Designing a minibinder against Lactococcus acyl carrier protein

Target, acyl carrier protein from Lactococcus: MTNKEILEEMLKWFSKRKKYVDTRTRINEQDIESLELLELFSYLETRFNVQFNLKELNKKSYESLENLSIGLSKNFNNIAWTDWYAVVVNIELPIFRRWLEFQFDRLVLFKIVDGKVLVGIQQGKNSKDSLRKIKEVVEKIEPYK

Starting binder: SVNLKDLTPEELEKYMEEEMEKNPSLKTLFELERKYLKNGIFSIDEKEKYYELIKKFRKELKQ

Predicted complex (target, then binder):
């Protein structure tokens, strides 16, 4: 997906909420709240079937919606390229989630679907090593879909 | 002087338990996270409290 496509969807989203926005003006100089941005990111992730790496966005990315669209277009994981596994862990979930974040950079994702704990390993040269390390920690692991 | 990346999940659990004993707000954040991860949703009040605690901890980490 391109930054132009992302920007178009941003404008549609704000239009449906009956809010006028300017793509080049500073975000903090417009009536756009931080919670609205989080809702917008969730919408865009669903629309484009991706997970954005928001922690990789810098201060310049937040200077305008146009800059934000550029930052988002360069910092995402394609969900279709991620191998998902259902795991059973004997560890508190907030601890396991933090361990995944500390142990693996952006190559391992975490979510819960229908009460199942899922880890997502992005396909790449490190995926086998990541899977091995996770297998050593969890009680059970099975491919998910 | 603890490198969190080097900890096993069990060592990280112990580290977090010790930190929560020192900081009640961190314990509250952990309990909210546990509830969210188990149930998948927050009530409106829980969502507001969660964001307040996240903002507080980001501010403390910068100082």
């Amino acid at each position: 997906m391109t930054n132009k496509e992302i920007l178009e969807e941003m404008l549609k989203w704000f239009s449906k909420r009956k809010k006028y926005v300017d793509t080049r003006t500073r975000i903090n100089e417009q009536d756009i709240e931080s919670l609205e941005l989080l809702e917008l990111f969730s919408y865009l992730e669903t629309r484009f079937n991706v997970q954005f790496n928001l922690k990789e966005l810098n201060k310049k990315s937040y200077e305008s919606l146009e800059n934000l669209s550029i930052g988002l277009s360069k910092n995402f994981n394609n969900i279709a390229w991620t191998d998902w596994y259902a795991v059973v862990v004997n560890i508190e979930l907030p601890i396991f989630r933090r361990w995944l974040e500390f142990q693996f950079d952006r190559l391992v994702l975490f979510k819960i679907v229908d009460g199942k704990v899922l880890v997502g390993i992005q396909q790449g040269k490190n995926s086998k090593d990541s899977l091995r390390k996770i297998k050593e920690v969890v009680e059970k692991i099975e491919p998910y879909k | 002087s603890v490198n969190l990346k080097d900890l096993t999940p069990e060592e990280l659990e112990k580290y977090m338990e010790e930190e929560m004993e020192k900081n009640p707000s961190l314990k509250t954040l952990f309990e909210l996270e546990r509830k969210y991860l188990k149930n998948g949703i927050f009530s409106i009040d829980e969502k507001e409290k969660y964001y307040e605690l996240i903002k507080k901890f980001r501010k403390e980490l910068k100082q």

Every structure and every effect on binding here is a computer prediction, not a measurement.

Q: Binder loop residue T8 grazes target W99, while L12, in helix 1, rests against target I95, R98, W99 and F102. Is predicted binding enhanced by T8D with L12A?

A: No, it is greatly diminished, and the variant cannot be placed reliably on the target. Alanine probably leaves a hollow where leucine fills a greasy patch, though T8D may share the blame.

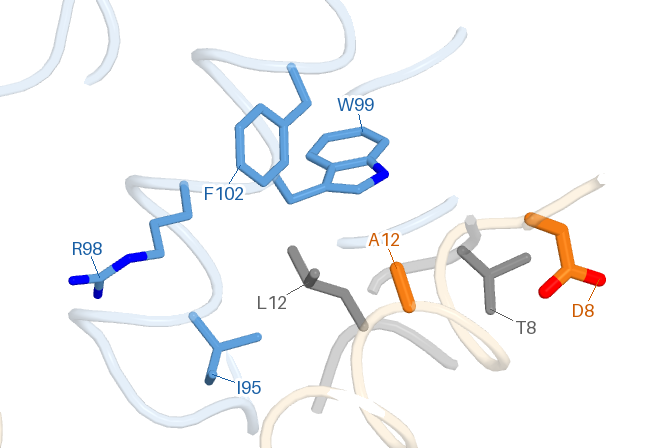
L12A and T8D on the earlier pose by target I95, R98, W99 and F102, with old side chains gray, new ones orange and target residues blue. Here and below, any dashes link polar atoms that lie close in one sampled model; only those that persist from model to model count as bonds in the text.

Q: Binder M16, in helix 1, lies against target I95 and R98; K47, in helix 3, has no lasting contact. Does M16Q with K47R leave binding intact?

A: No, predicted binding is badly impaired, with no dependable pose. A polar amide may suit I95 poorly, but the two swaps cannot be separated.

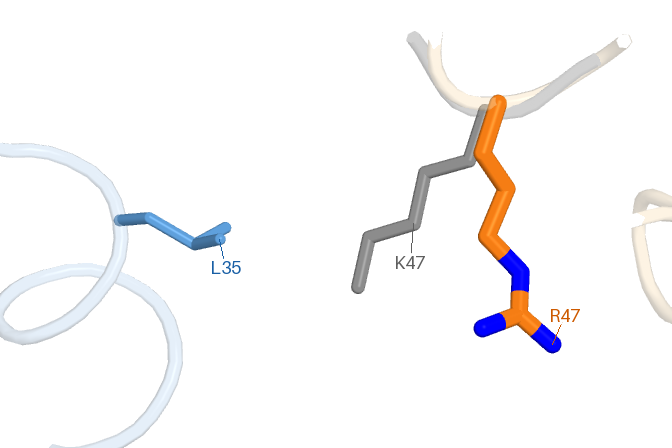
K47R on the earlier pose, near target L35.

Q: Binder loop residue K5 brushes target F102, Q103 and D105, and L12 fills the patch from I95 to F102. Would K5P with L12V hurt how this binder sticks?

A: Yes, it's predicted to hurt, and the docking becomes uncertain. Valine is greasy but shorter than leucine and less comfortable in a helix, while proline may constrain the loop.

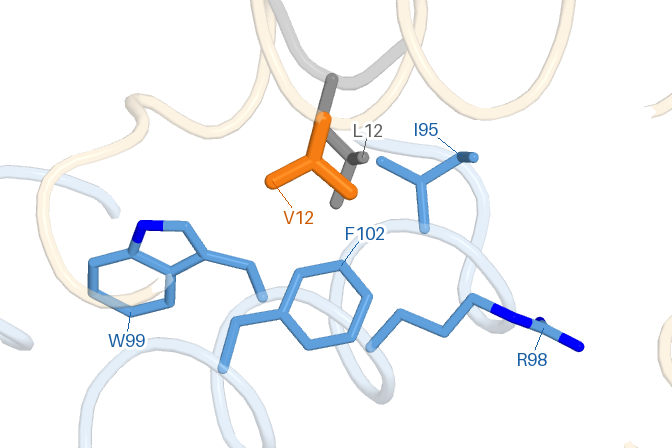
L12V among target I95, R98, W99 and F102.

Q: Binder L4, in the loop, touches target F102, and K5 skims the surface nearby. E13 meets target I95, and F30, in helix 2, covers target E92, P94 and I95. I only have budget for variants predicted to improve binding. Does L4F, K5E, E13L and F30D together qualify?

A: It doesn't; predicted binding falls steeply, and no trustworthy pose emerges. F30D is a plausible culprit, putting a negative charge beside E92 and a nonpolar surface, but it is one swap of four.

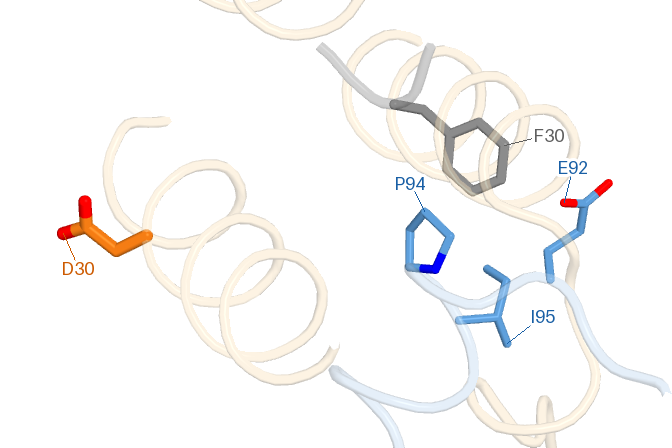
F30D on the earlier pose, by target E92, P94 and I95.

Q: Binder P9, in helix 1, nestles against target I91, W99 and V137; R34, in helix 2, forms a salt bridge with target E92. Is binding lost with P9L and R34M?

A: Yes, predicted binding declines, and the placement is unreliable. Methionine cannot keep the salt bridge, and leucine may fit proline's compact niche poorly.

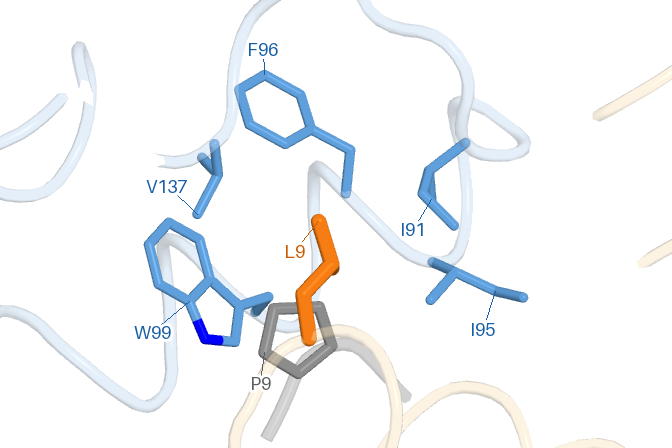
P9L near target I91, I95, F96, W99 and V137.

Q: Binder K47 has no steady partner on the target. Is predicted binding enhanced by K47L alone?

A: No, it is diminished, with no clear pose. The contacts do not explain why.

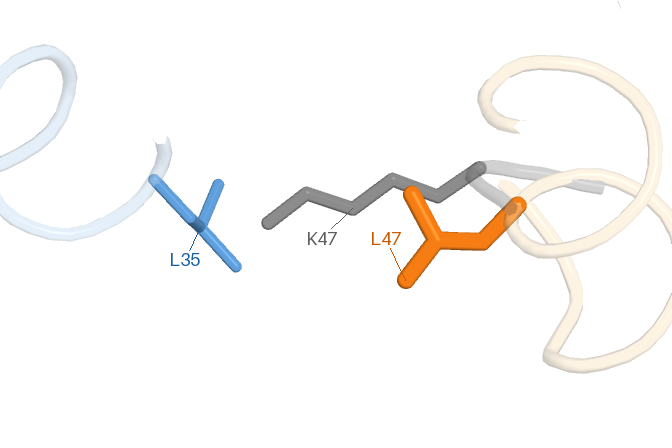
K47L on the earlier pose, near target L35.

Q: Binder I54, in helix 3, also lacks a steady partner. Does I54D leave binding intact?

A: Yes, and it improves it in the prediction. D54 forms a salt bridge with target R98, and the binder shifts. Its K5 reaches target F102, and E13 gains target I91 and a hydrogen bond to the E92 backbone, while L12 and M16 let go of R98. Giving that arginine another acidic partner likely outweighs the lost packing. This variant becomes the running best.

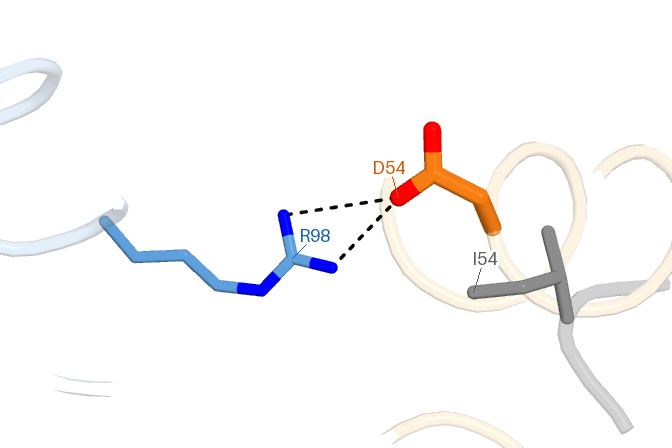
I54D beside target R98.

Q: In the running best, L4 touches target F102, and L12 touches target I95, W99 and F102. Would L4A with L12F hurt binding?

A: Yes, it's predicted to hurt. A4 still reaches F102 and adds a backbone hydrogen bond to target Q103, and F12 adds R98. However, binder P9 loses target I91 and M16 loses I95. The larger ring may pry helix 1 away, or alanine may cover too little of F102.

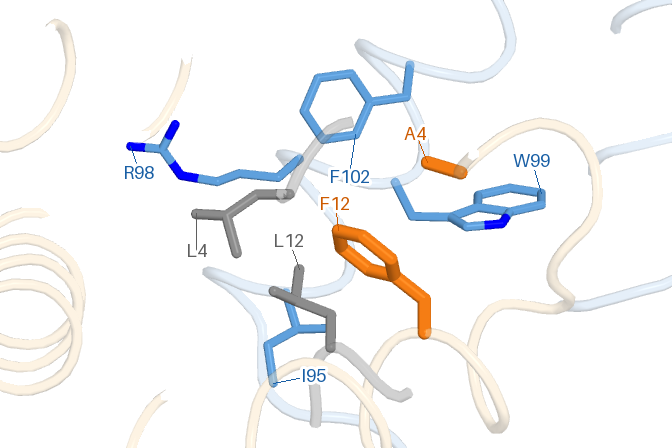
L12F and L4A by target I95, R98, W99 and F102.

Q: Binder T8 only grazes target W99. If I can afford nothing but predicted improvements, does T8H qualify?

A: It doesn't; predicted binding is about flat. H8 picks up target V137 while binder P9 loses target I91, apparently an even trade. T8 stays.

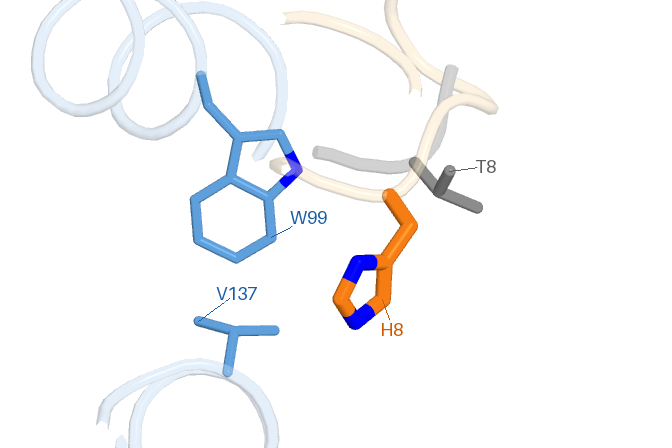
T8H near target W99 and V137.

Q: Binder L4 sits on target F102, and D54 pairs with target R98. Is binding lost with L4M and D54H?

A: Yes, predicted binding declines sharply, leaving no reliable pose. Histidine lacks the negative charge that suits R98, which is the likelier cause, though L4M is not tested alone.

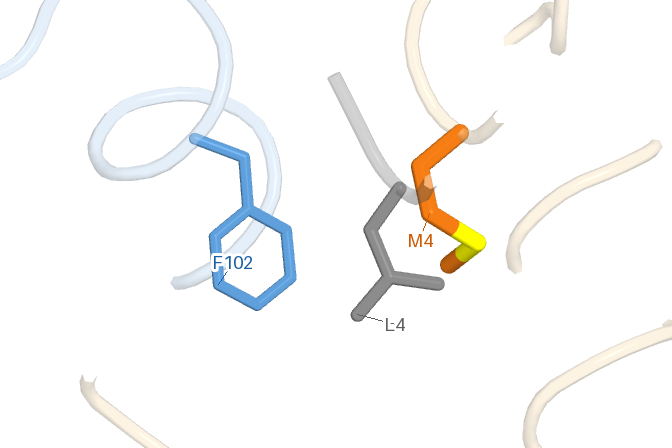
L4M on the earlier pose, beside target F102.

Q: Binder L4 leans on target F102, whereas Y36, in helix 2, has no regular contact. Is predicted binding enhanced by L4F with Y36E?

A: Yes, enhanced. F4 keeps the F102 contact, and E36 forms a salt bridge with target R97, which binder L37 now touches too. Binder K5 leaves F102, and E17 comes near the like-charged target E92. Aromatic packing and a second paired arginine could both contribute. Both swaps join the running best, so L4F, part of an earlier setback, is not harmful in every setting.

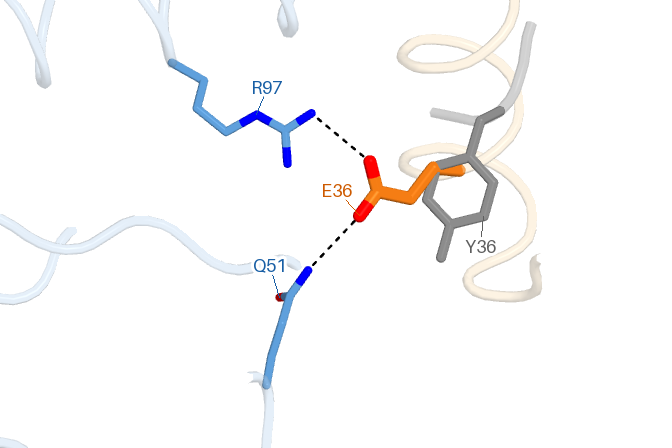
Y36E near target Q51 and R97.

Q: Binder E13 touches target I91 and I95 and hydrogen bonds to the E92 backbone, close to that residue's negative charge. F30 contacts target I95 and R98; L37 lies among target L93, P94, R97, F110 and I112; and Y50, in helix 3, brushes both arginines. Does combining E13L, F30M, L37F and Y50H leave binding intact?

A: Yes, and predicted binding improves. L13 keeps both isoleucines without the charge repulsion, and F37 keeps all of leucine's partners. M30 only grazes P94 and I95, and H50 grazes R98. As the pose shifts, binder F4 gains a backbone hydrogen bond to target Q103, L12 regains R98 and F57 reaches F102; E17 moves away from E92, and R34 loses P94.

Less repulsion and a better-filled hydrophobic patch are plausible reasons, though no single swap can be credited. All four enter the running best.

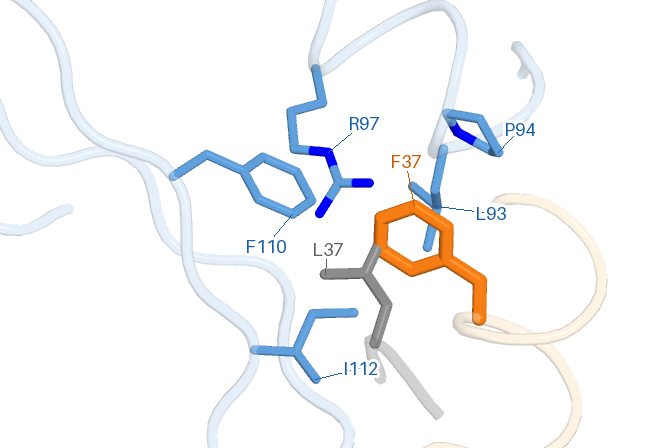
L37F among target L93, P94, R97, F110 and I112.

Q: Binder F4 contacts target F102 and, through its backbone, Q103; E36 pairs with target R97. Would F4H with E36N hurt binding?

A: Yes, it's predicted to hurt badly. H4 retains F102 but drops the hydrogen bond, and neutral N36 merely brushes target L38. Binder L13 also loses I91, and F57 loses F102. Removing the salt bridge and making the ring more polar may loosen the interface in two places.

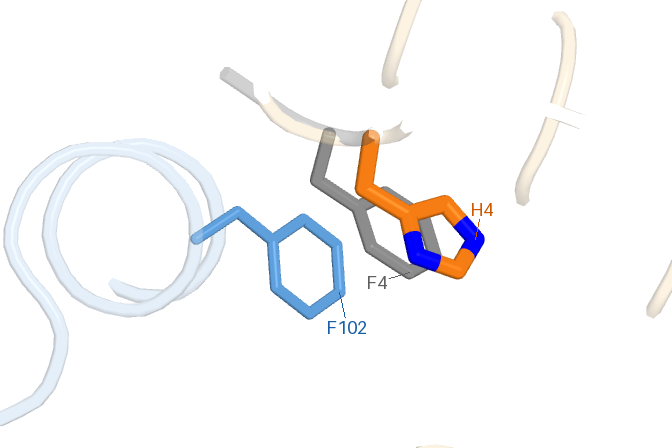
F4H beside target F102, with the old binder laid onto the new pose.

Q: Binder K5 makes a backbone hydrogen bond to target Q103, and F37 occupies the patch around target L93, P94, F110 and I112. On a budget limited to predicted gains, does K5S with F37E qualify?

A: It doesn't; predicted binding goes far down. S5 keeps its bond, but E37 holds only L93. The binder shifts, with M30 gaining target I95 and F4 losing its bond to Q103. The likely problem is a charge on a largely nonpolar surface, even with target R97 nearby.

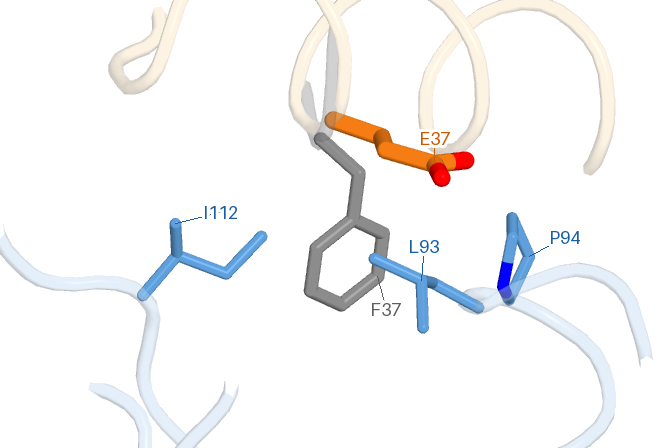
F37E by target L93, P94 and I112, with the old binder laid onto the new pose.

Q: Binder F4 engages target F102 and Q103, and E10, in helix 1, skims target I91. In helix 3, I44 has no steady contact and D54 pairs with target R98. Is binding lost with F4M, E10V, I44W and D54W?

A: Yes, the predicted loss is large, and the pose is unresolved. Replacing the acid beside R98 with bulky tryptophan is a reasonable suspect among the four swaps.

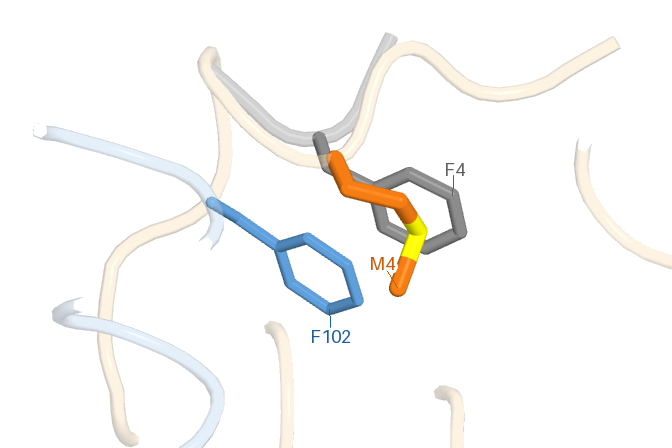
F4M on the earlier pose, beside target F102.

Q: Binder F4 and F57 both touch target F102, with F57 also on R98. L13 covers target I91 and I95, and E48, in helix 3, has no lasting partner. Is predicted binding enhanced by F4Y, L13Y, E48D and F57Y?

A: No, it is strongly diminished. Y4 keeps F102 but loses the Q103 bond, Y13 keeps only I95, Y57 scarcely reaches its partners, and D48 stays unengaged. New contacts from binder M30 to target P94 and R34 to E92 do not compensate. Tyrosine's bulk and hydroxyl may fit these greasy sites poorly.

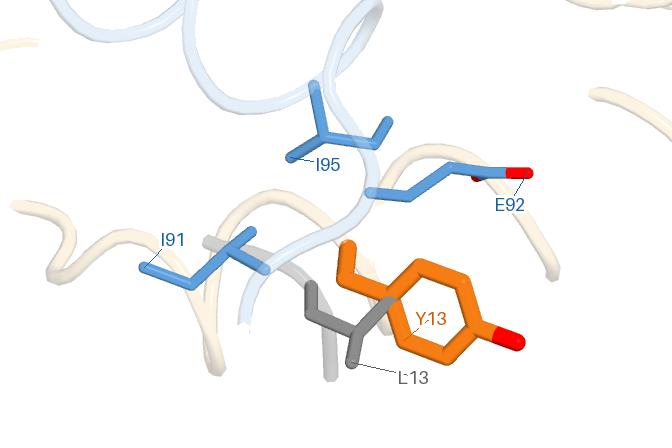
L13Y near target I91, E92 and I95.

Q: In helix 3, binder L61 rests on target F102, and K62 has no regular contact. Does L61V with K62S leave binding intact?

A: Yes, and the prediction improves. V61 still touches F102, and S62 finds no partner. The binder resettles, bringing M30 against target I95 and E48 against target K16. Smaller side chains may allow better seating, but the local contacts offer little explanation. Both swaps pass into the running best.

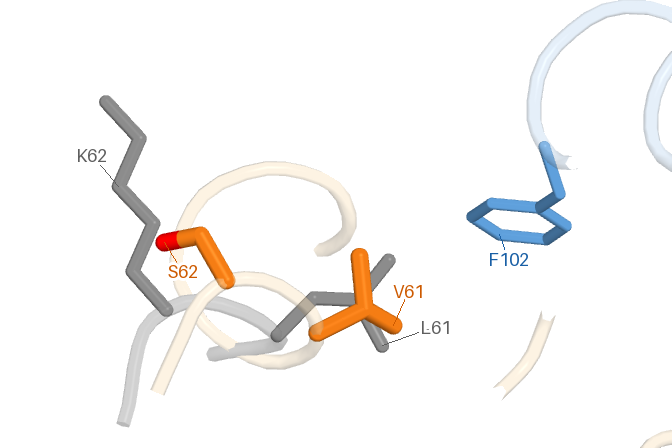
L61V and K62S near target F102, with the old binder laid onto the new pose.

Q: Binder K5 bonds through its backbone to target Q103, and K47 brushes target E9, K12, K16 and R47. Binder E48 touches target K16, and D54 pairs with target R98. Would K5S, K47E, E48Q and D54S together hurt binding?

A: Yes, they're predicted to hurt considerably. S5 keeps its bond, E47 gains a salt bridge to target K16 and a hydrogen bond to Y43, and Q48 bonds to target R17. But S54 only grazes target T46 and R98, and binder R58 loses its salt bridge with target E101. The new contacts seemingly cannot replace those two bridges.

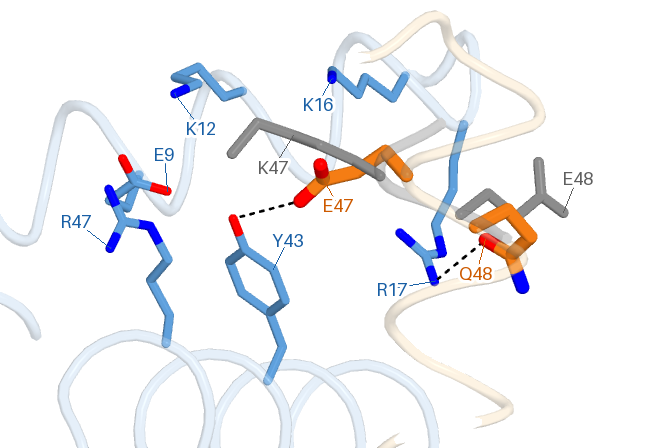
K47E and E48Q near target E9, K12, K16, R17, Y43 and R47.

Q: Binder K49 and K55, in helix 3, make no steady target contact. If I pay only for predicted improvements, does K49E with K55A qualify?

A: It doesn't; predicted binding is essentially flat. Neither new residue engages the target, which probably explains the indifference. Both lysines stay.

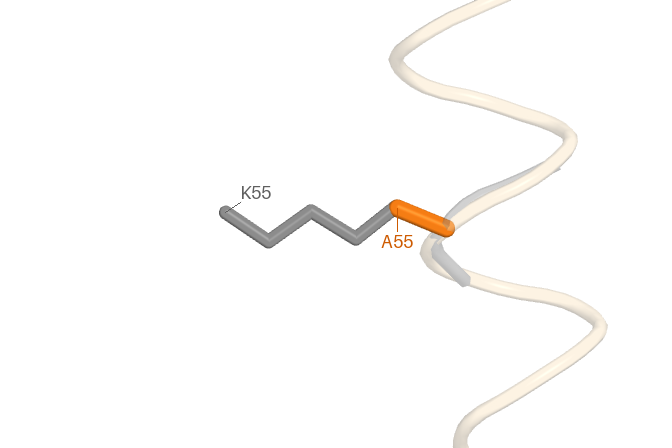
K55A with the old binder laid onto the new pose and no target residue close enough to draw.

The best design overall carries L4F, E13L, F30M, Y36E, L37F, Y50H, I54D, L61V and K62S. Its modelled interface is confident, and it is predicted to bind far better than the start.

Final binder: SVNFKDLTPEELLKYMEEEMEKNPSLKTLMELERKEFKNGIFSIDEKEKHYELDKKFRKEVSQ

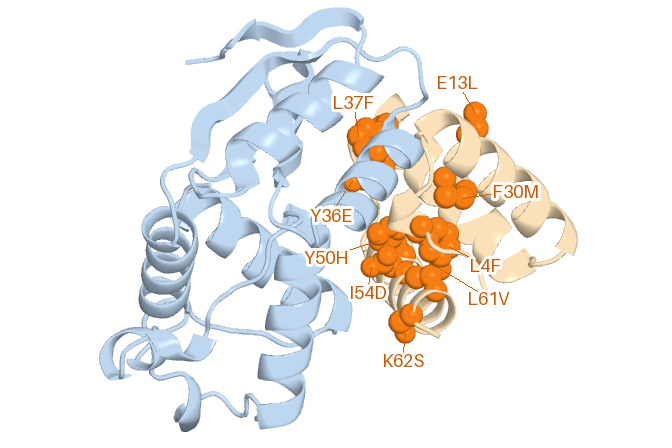
The final complex, with the target pale blue, the binder pale orange and the changed side chains as orange spheres.

The predictions favor hydrophobic packing flanked by paired charges. Binder P9, L12, L13 and M16 cover the surface formed by target I91, I95 and W99. Binder F4, L12, F57 and V61 gather around target F102, while the binder's loop backbone bonds to W99 and Q103. Position 37 suits a large nonpolar side chain against target L93, P94, F110 and I112.

For target R97 and R98, the predictions favor acids at binder positions 33, 36 and 54, with D54 the only gain shown by a swap on its own. Binder R34 and R58 supply the opposite charge for target E92 and E101.

They argue against removing those salt bridges, putting acids at binder positions 30 or 37, resizing L12, or crowding the greasy sites with tyrosine, although these warnings come from combined swaps. Binder K47 is also best left alone, since every variant that replaces it is predicted to bind worse.